The target is an MmcQ/YjbR family DNA-binding protein from Pseudomonadota: MDEKSLRAWVGGWPGVVEDLKWKEVTVFSVGGRMFCACRLQGPDPGGISFRVEDERFLELTERPGFRPAPFLARAHWVNVLRPDALPVAELRALLRRSYELIRARLSKKLQRELAD

The starting minibinder: PLTREEKKAELAKAEAIFNKNKKGWEALIEYLKSKGNPKAHSIVLDGVFAFDMYIQLLKEELQ

Structure prediction before any mutation:
């Protein structure tokens, strides 16, 4: 699992913009709001972080391989430090859900502009 | 609970502090990277990203 694969999965979703923050953190946003952040290379990789449903946060963070994203537990962001240990279809579905959660918080006008 | 005007003021203040100090945080990140201290480097990256998220959460409240 690398950033190229991640980019191929999410880059085609309506309104997704990629940016590089702090020279090392790749982020994907919709409507100016981040839904996925990753740092997958280097000697201490940071994994992938994303938003989850409020009601799923405890369930997901109790699973092996998941943790609250550092400093972001109150925002219900989770981190998967080793994304290669997670089935590809599951990771993609979780990222799609994060995108949908963030998109749903955008203004109604912007949500309509992103709809197909 | 903050009023809409107070949230706007807090957002402007947070963004100003963030932008004013951004180069200093980048220099610290590069310094820690150059010293081969990957844990300290990761902790600082996690912290500055959390500040990015704080700003995003304020913007979401103003939608």
């Amino acid at each position: 699992m690398d950033e190229k694969s991640l980019r191929a999965w999410v880059g085609g979703w309506p309104g997704v913009v990629e940016d590089l923050k702090w020279k090392e953190v790749t982020v994907f946003s919709v409507g100016g709001r981040m839904f996925c952040a990753c740092r997958l290379q280097g000697p201490d990789p940071g994994g992938i972080s994303f938003r989850v449903e409020d009601e799923r946060f405890l369930e997901l963070t109790e699973r092996p391989g998941f943790r609250p994203a550092p400093f972001l537990a109150r925002a219900h962001w989770v981190n998967v430090l080793r994304p290669d240990a997670l089935p590809v279809a599951e990771l993609r579905a979780l990222l799609r859900r994060s995108y949908e959660l963030i998109r749903a918080r955008l203004s109604k006008k912007l949500q309509r502009e992103l709809a197909d | 609970p903050l009023t809409r005007e107070e949230k706007k003021a807090e957002l402007a203040k947070a963004e100003a502090i963030f932008n004013k100090n951004k180069k200093g945080w980048e220099a610290l990140i590069e310094y820690l990277k150059s010293k081969g201290n990957p844990k300290a480097h990761s902790i600082v990256l996690d912290g500055v990203f959390a500040f990015d998220m704080y700003i995003q959460l304020l913007k979401e409240e103003l939608q």

All structures and outcomes here are computed predictions about the interface, not measurements.

Problem: On binder helix 2, V48 touches target W22, while M53 meets target M34, L72 and W77. Is V48T/M53Y affinity-enhancing, affinity-reducing or affinity-neutral against the start, our baseline?

Solution: Sharply affinity-reducing, in the prediction. Both keep their partners, and Y53 adds target A75 and a hydrogen bond to W77, but binder L57 loses A75. A polar threonine or a crowding tyrosine could be responsible.

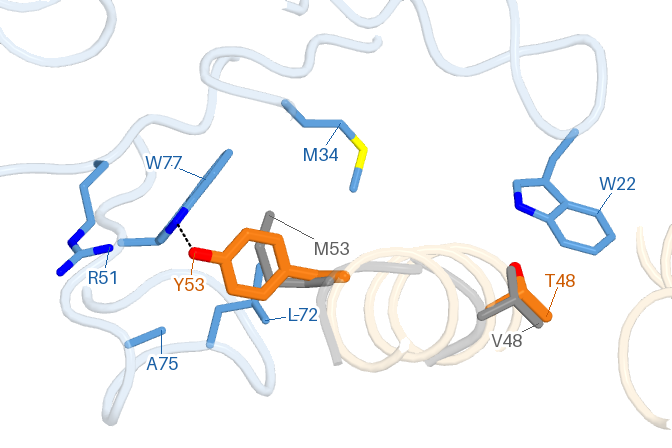
V48T/M53Y, with old side chains gray, new ones orange, and target residues including W22, M34 and W77 blue. Here and below, any dashes link polar atoms that lie close in one sampled model; the text counts only contacts that most of the models share.

Problem: On the same helix, A50 rests against target F71, and E60 touches target R33 and pairs with R105. Is binding preserved in the A50L/E60P mutant?

Solution: No, predicted binding is reduced. L50 adds target L72, P60 loses the salt bridge, and binder D46 leaves target P70 and F71. Leucine may crowd that loop, or proline may disturb the helix end.

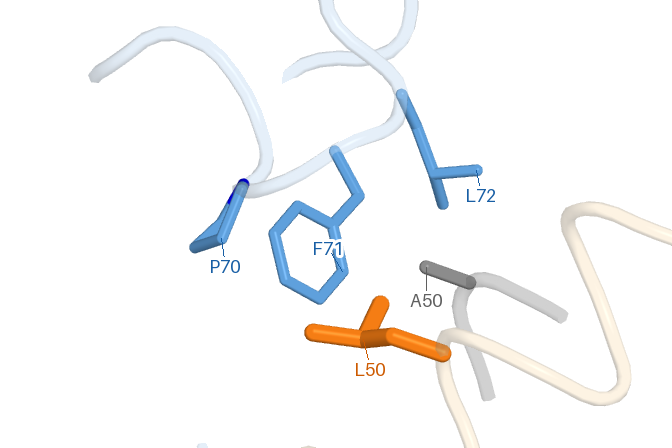
A50L beside target P70, F71 and L72.

Problem: Binder L45 lies against target E24 and R39, and its neighbour D46 against target P70 and F71. Would L45Q/D46Y bind any differently from the baseline?

Solution: Yes, more weakly, as modelled. Q45 hydrogen-bonds to the target backbone at W22, and Y46 to target G46 and R67, but binder K22 and W25 lose W22. The new bonds may not repay the lost packing.

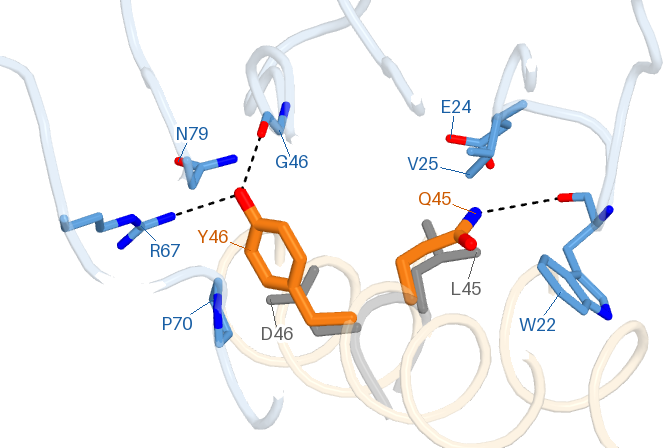
L45Q/D46Y among target W22, E24, G46 and R67.

Problem: Binder E60 meets target R33 and R105. How would you categorise E60D, which keeps the charge on a shorter side chain?

Solution: Affinity-neutral by prediction, so the baseline stays. D60 forms its salt bridge with R33 instead of R105, apparently an even trade.

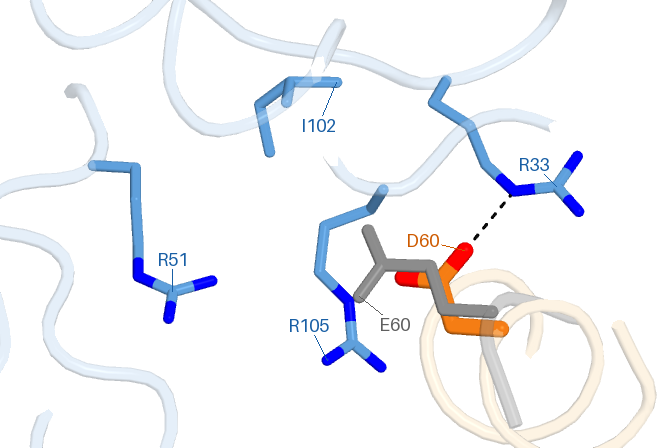
E60D near target R33 and R105.

Problem: Midway along binder helix 2, F49 contacts target M34, A37 and L72. Is binding preserved with F49L?

Solution: Yes, predicted binding is essentially preserved. L49 keeps A37 and exchanges the others for target V25, suggesting that the aromatic ring is dispensable.

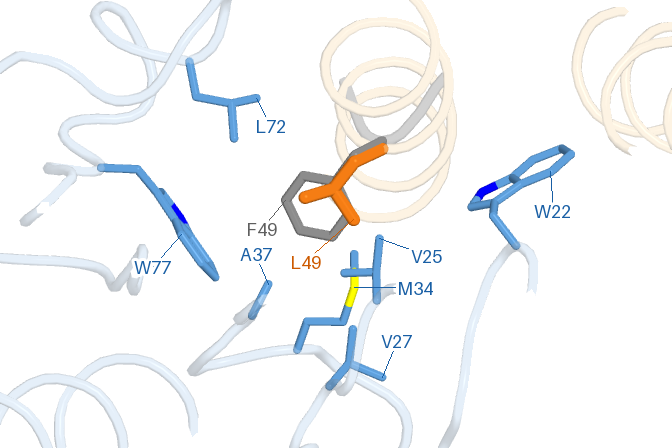
F49L among target V25, M34, A37 and L72.

Problem: Early in helix 2, binder P38 only grazes target D44. Would P38R bind any differently?

Solution: No, essentially no differently in the model. R38 leans on D44 without forming a salt bridge, so nearby opposite charges seem insufficient here.

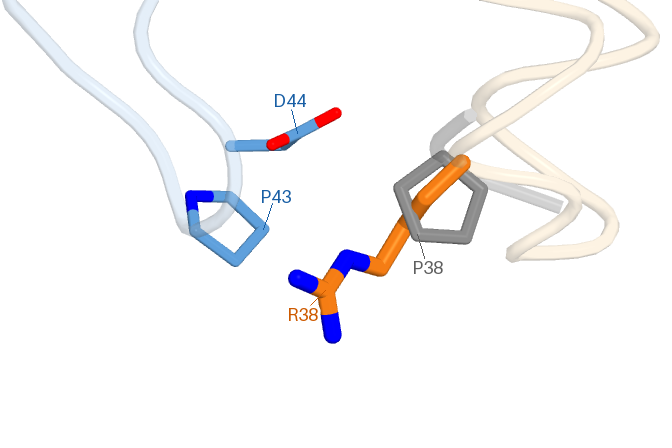
P38R beside target P43 and D44.

Problem: Take the same proline, with its faint contact to target D44. Does P38H enhance affinity, reduce it or leave it alone?

Solution: It enhances predicted affinity, and this mutant becomes the baseline. H38 settles against target P43. Since arginine brings no gain, the likely benefit is histidine's flat ring meeting the target proline, rather than simply removing the binder's own.

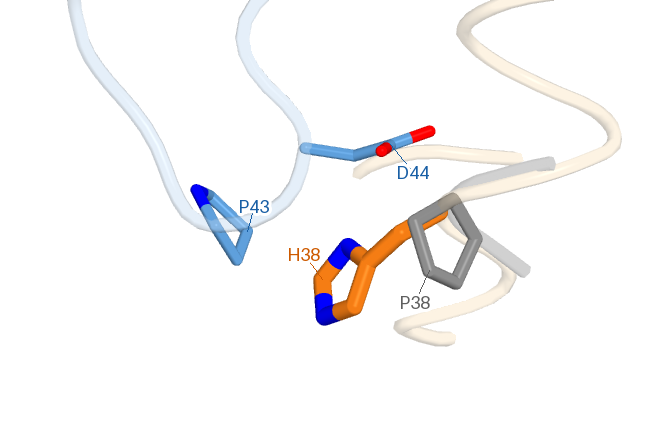
P38H beside target P43 and D44.

Problem: One turn along, binder H41 hydrogen-bonds to target E24. Does binding survive H41Y?

Solution: Yes, it is predicted to be essentially unchanged. Tyrosine keeps the hydrogen bond, which may be what matters, and its added packing against target E24 and P43 brings no evident gain.

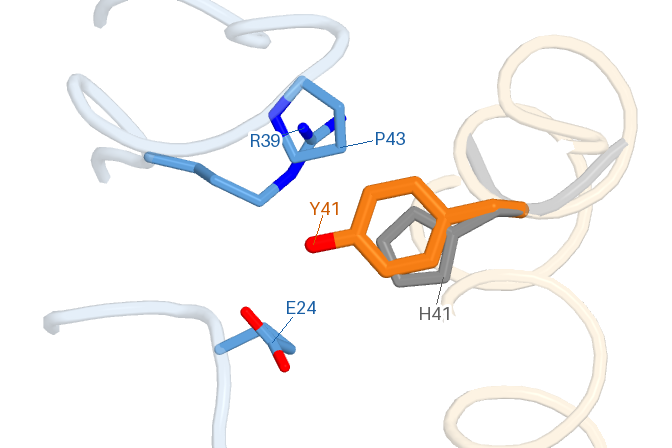
H41Y with target E24, R39 and P43.

Problem: In this baseline, binder E60 rests on target R33. Would the hydrophobic swap E60F change binding?

Solution: No, computed binding is about the same. F60 spreads over target R33, R105 and L106, while salt bridges from binder K33 to target E24 and binder D52 to target K21 disappear. Gains and losses may cancel.

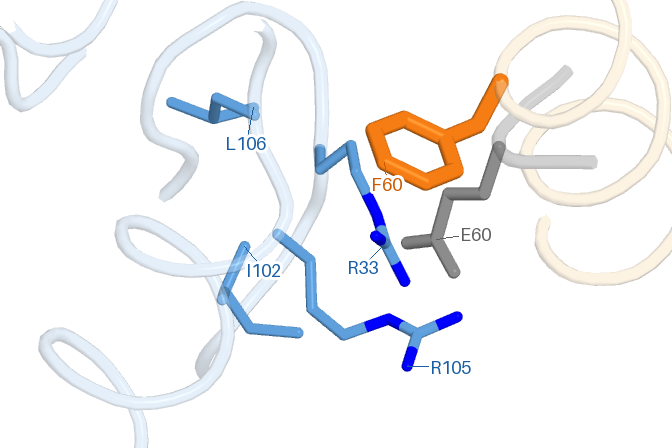
E60F near target R33, R105 and L106.

Problem: On helix 2, G47 brushes target F71, while Q56 touches target R33 and M34 and hydrogen-bonds to the latter's backbone. Which category fits G47Y/Q56D?

Solution: Affinity-neutral, as predicted for the pair. Y47 lies against F71, and D56 keeps the glutamine's contacts while adding a salt bridge and a backbone hydrogen bond to R33. The contacts do not explain the lack of improvement.

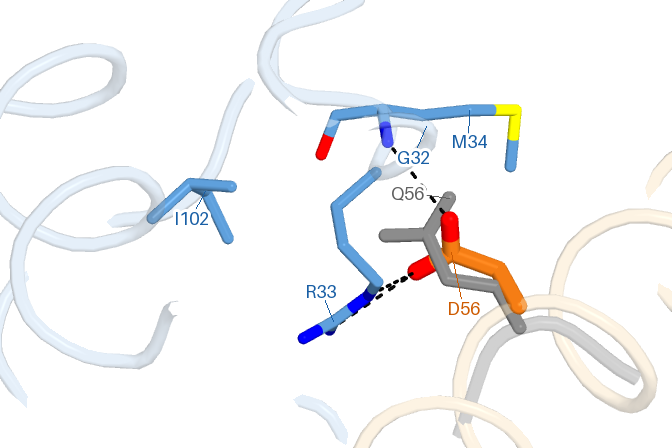
Q56D beside target R33 and M34.

Problem: On binder helix 1, E30 scarcely reaches target K23. Is binding preserved when E30N removes its charge?

Solution: Yes, essentially preserved in the prediction. N30 is just as marginal, so this position probably contributes little.

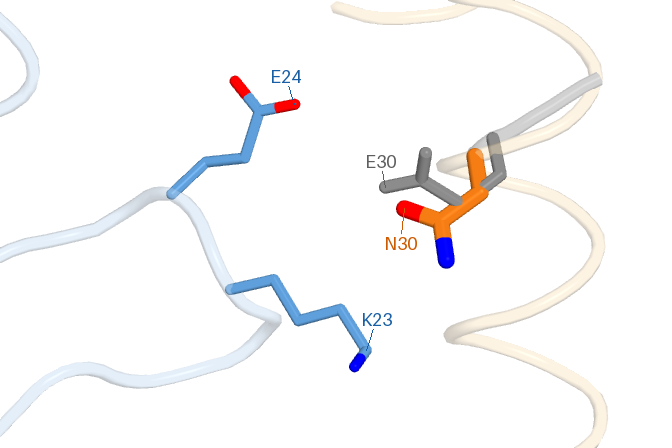
E30N near target K23 and E24.

Problem: Binder A50 sits against target F71. Would A50V, with no other swap, bind differently?

Solution: Yes, it is expected to bind more weakly. V50 still touches F71, but binder M53 loses target M34. Together with the earlier leucine mutant, this suggests that a small side chain lets the helix seat properly.

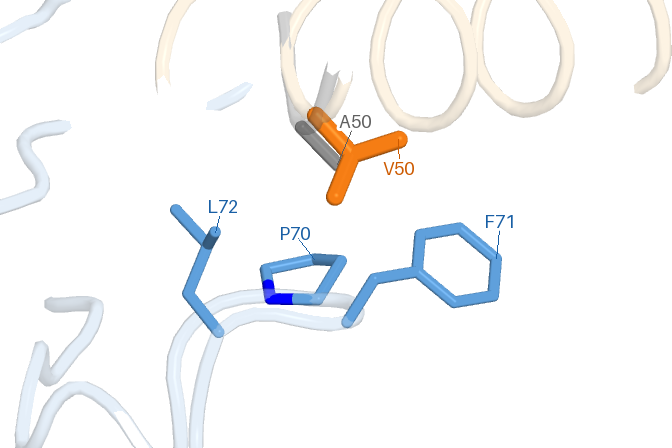
A50V against target P70, F71 and L72.

Problem: Binder L45 contacts target E24 and R39. Is L45F enhancing, reducing or neutral?

Solution: It reduces modelled affinity. F45 adds target V25, but binder E26 and I29 lose target W22. The bigger ring may disturb how helix 1 meets that tryptophan.

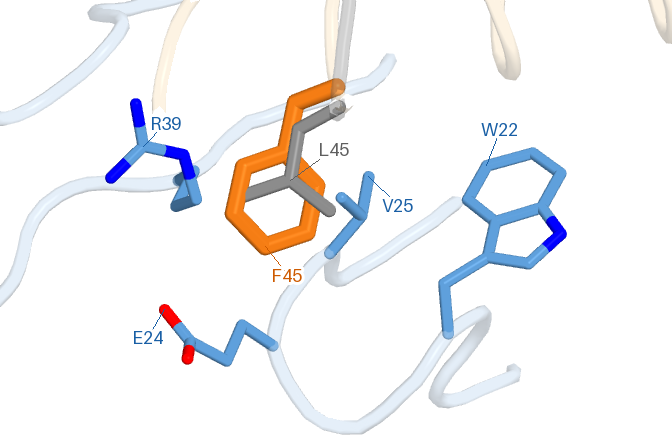
L45F among target W22, E24, V25 and R39.

Problem: Binder E60 touches target R33, and the terminal Q63 skims target R33, R105, L106 and S107. Is binding preserved with E60W/Q63L?

Solution: No, it is predicted to fall. W60 extends to target G31 and G32, while L63 finds no stable partner. Phenylalanine is tolerated at 60, so the cause may be tryptophan's greater size or the lost glutamine.

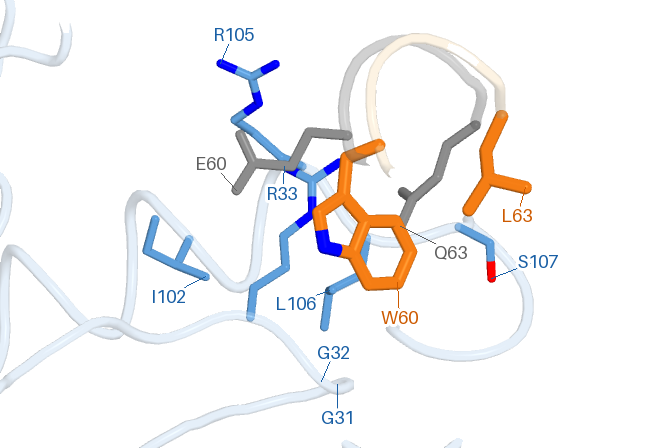
E60W/Q63L near target G31, G32, R33 and R105.

Problem: E26 on binder helix 1 and V48 on helix 2 both touch target W22. Would E26Y/V48T bind differently from the baseline?

Solution: Yes, more weakly by prediction. Both retain W22 and Y26 adds target K23, but binder D52 loses its salt bridge to target K21. Both mutants containing V48T fare worse, hinting that a hydroxyl is unwelcome beside W22, though neither isolates it.

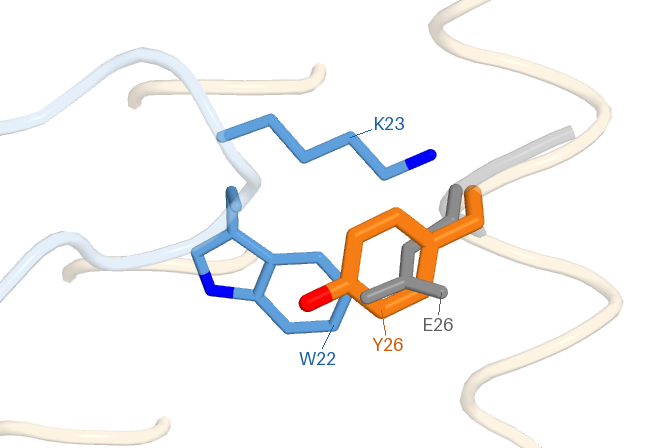
E26Y beside target W22 and K23.

Problem: Binder W25 on helix 1 contacts target W22, and S42 on helix 2 hydrogen-bonds to target R39 and D44. How would you categorise W25V/S42Q?

Solution: Affinity-neutral in the model. V25 still reaches W22, and Q42 keeps only the bond to R39. Both positions seem to have some latitude.

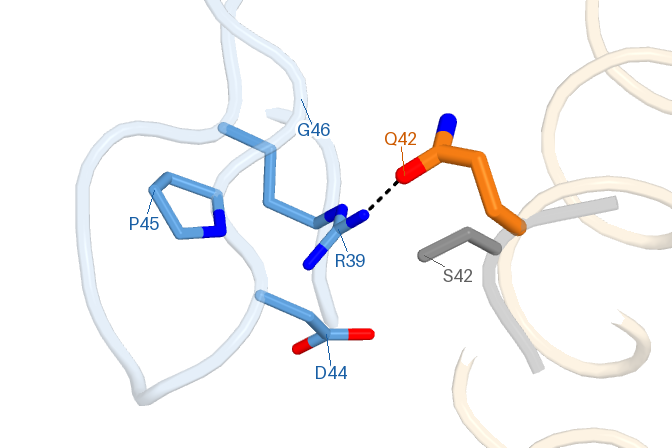
S42Q near target R39 and D44.

Problem: Binder F18 on helix 1 meets target W22, and binder F49 meets target M34, A37 and L72. Is binding preserved with F18L/F49A?

Solution: Preserved and improved, the prediction says, making this the baseline. L18 keeps W22, and A49 touches target V25. Binder D46 gains a salt bridge to target R39, and binder A50 reaches target P70, although binder S42 loses its bond to R39. Less bulk may let the helix settle closer, but neither swap can be credited alone.

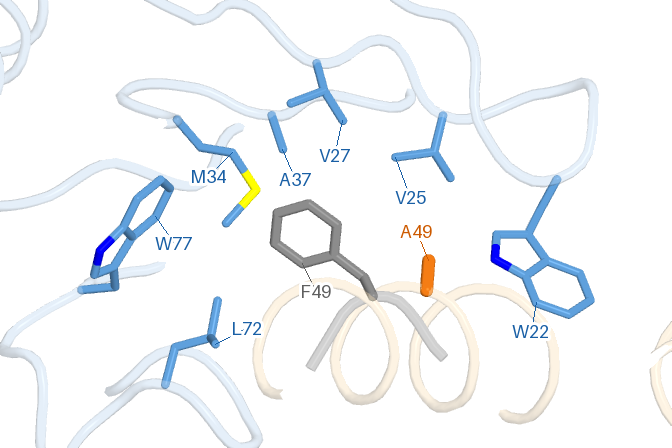
F49A among target V25, M34, A37 and L72.

Problem: Neither L2, in the binder's opening loop, nor K23, on its first helix, holds a lasting target contact. Would L2M/K23P bind any differently?

Solution: Yes, more strongly as computed, and both swaps are kept. Neither new residue steadily touches the target, but binder L45 gains target W22. Proline might reshape helix 1, though the contacts leave the gain largely unexplained.

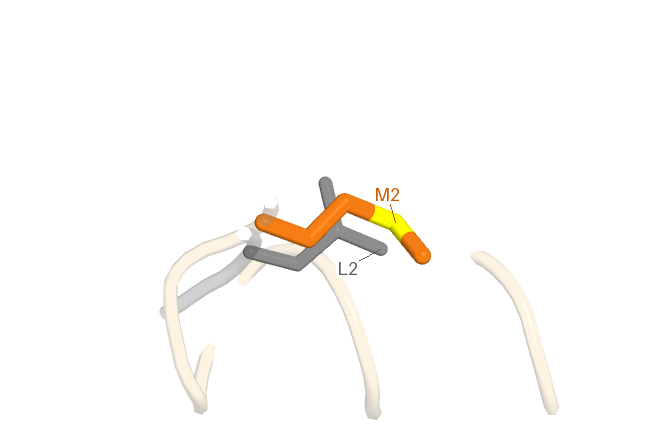
L2M, with no target residue close enough to draw.

The best design carries L2M/F18L/K23P/P38H/F49A and is predicted to bind far better than the start: PMTREEKKAELAKAEAILNKNKPGWEALIEYLKSKGNHKAHSIVLDGVAAFDMYIQLLKEELQ

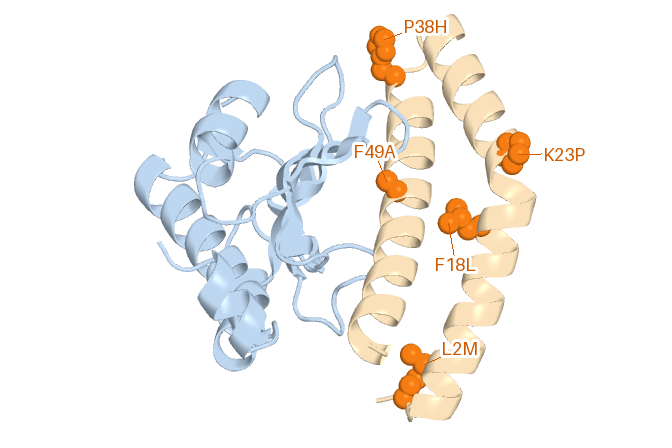
The final complex, with the target pale blue, the binder pale orange and the changed side chains as orange spheres.

What does this target want? The predictions favor enclosing target W22 with binder L18, K22, W25, E26, I29, L45 and V48, while an acidic binder D52 hydrogen-bonds to it and pairs with target K21. Hydrophobic M53 and L57 on the binder cover the target patch around M34 and L72, and binder A50, F51 and Y54 meet target F71. Complementary charges link binder K33, K39 and D46 to target E24, D44 and R39, respectively.

Within the binder, the predictions favor histidine at 38, leucine at 45 and alanine at 50, along with the pairs L18 with A49 and M2 with P23. Positions 30, 41 and 60 tolerate the single swaps tried. They disfavor extra bulk at 45 and 50 and, less certainly because the swaps come in pairs, threonine at 48, tyrosine at 53, and proline or tryptophan at 60. A larger side chain that gains contacts of its own often costs the binder others nearby.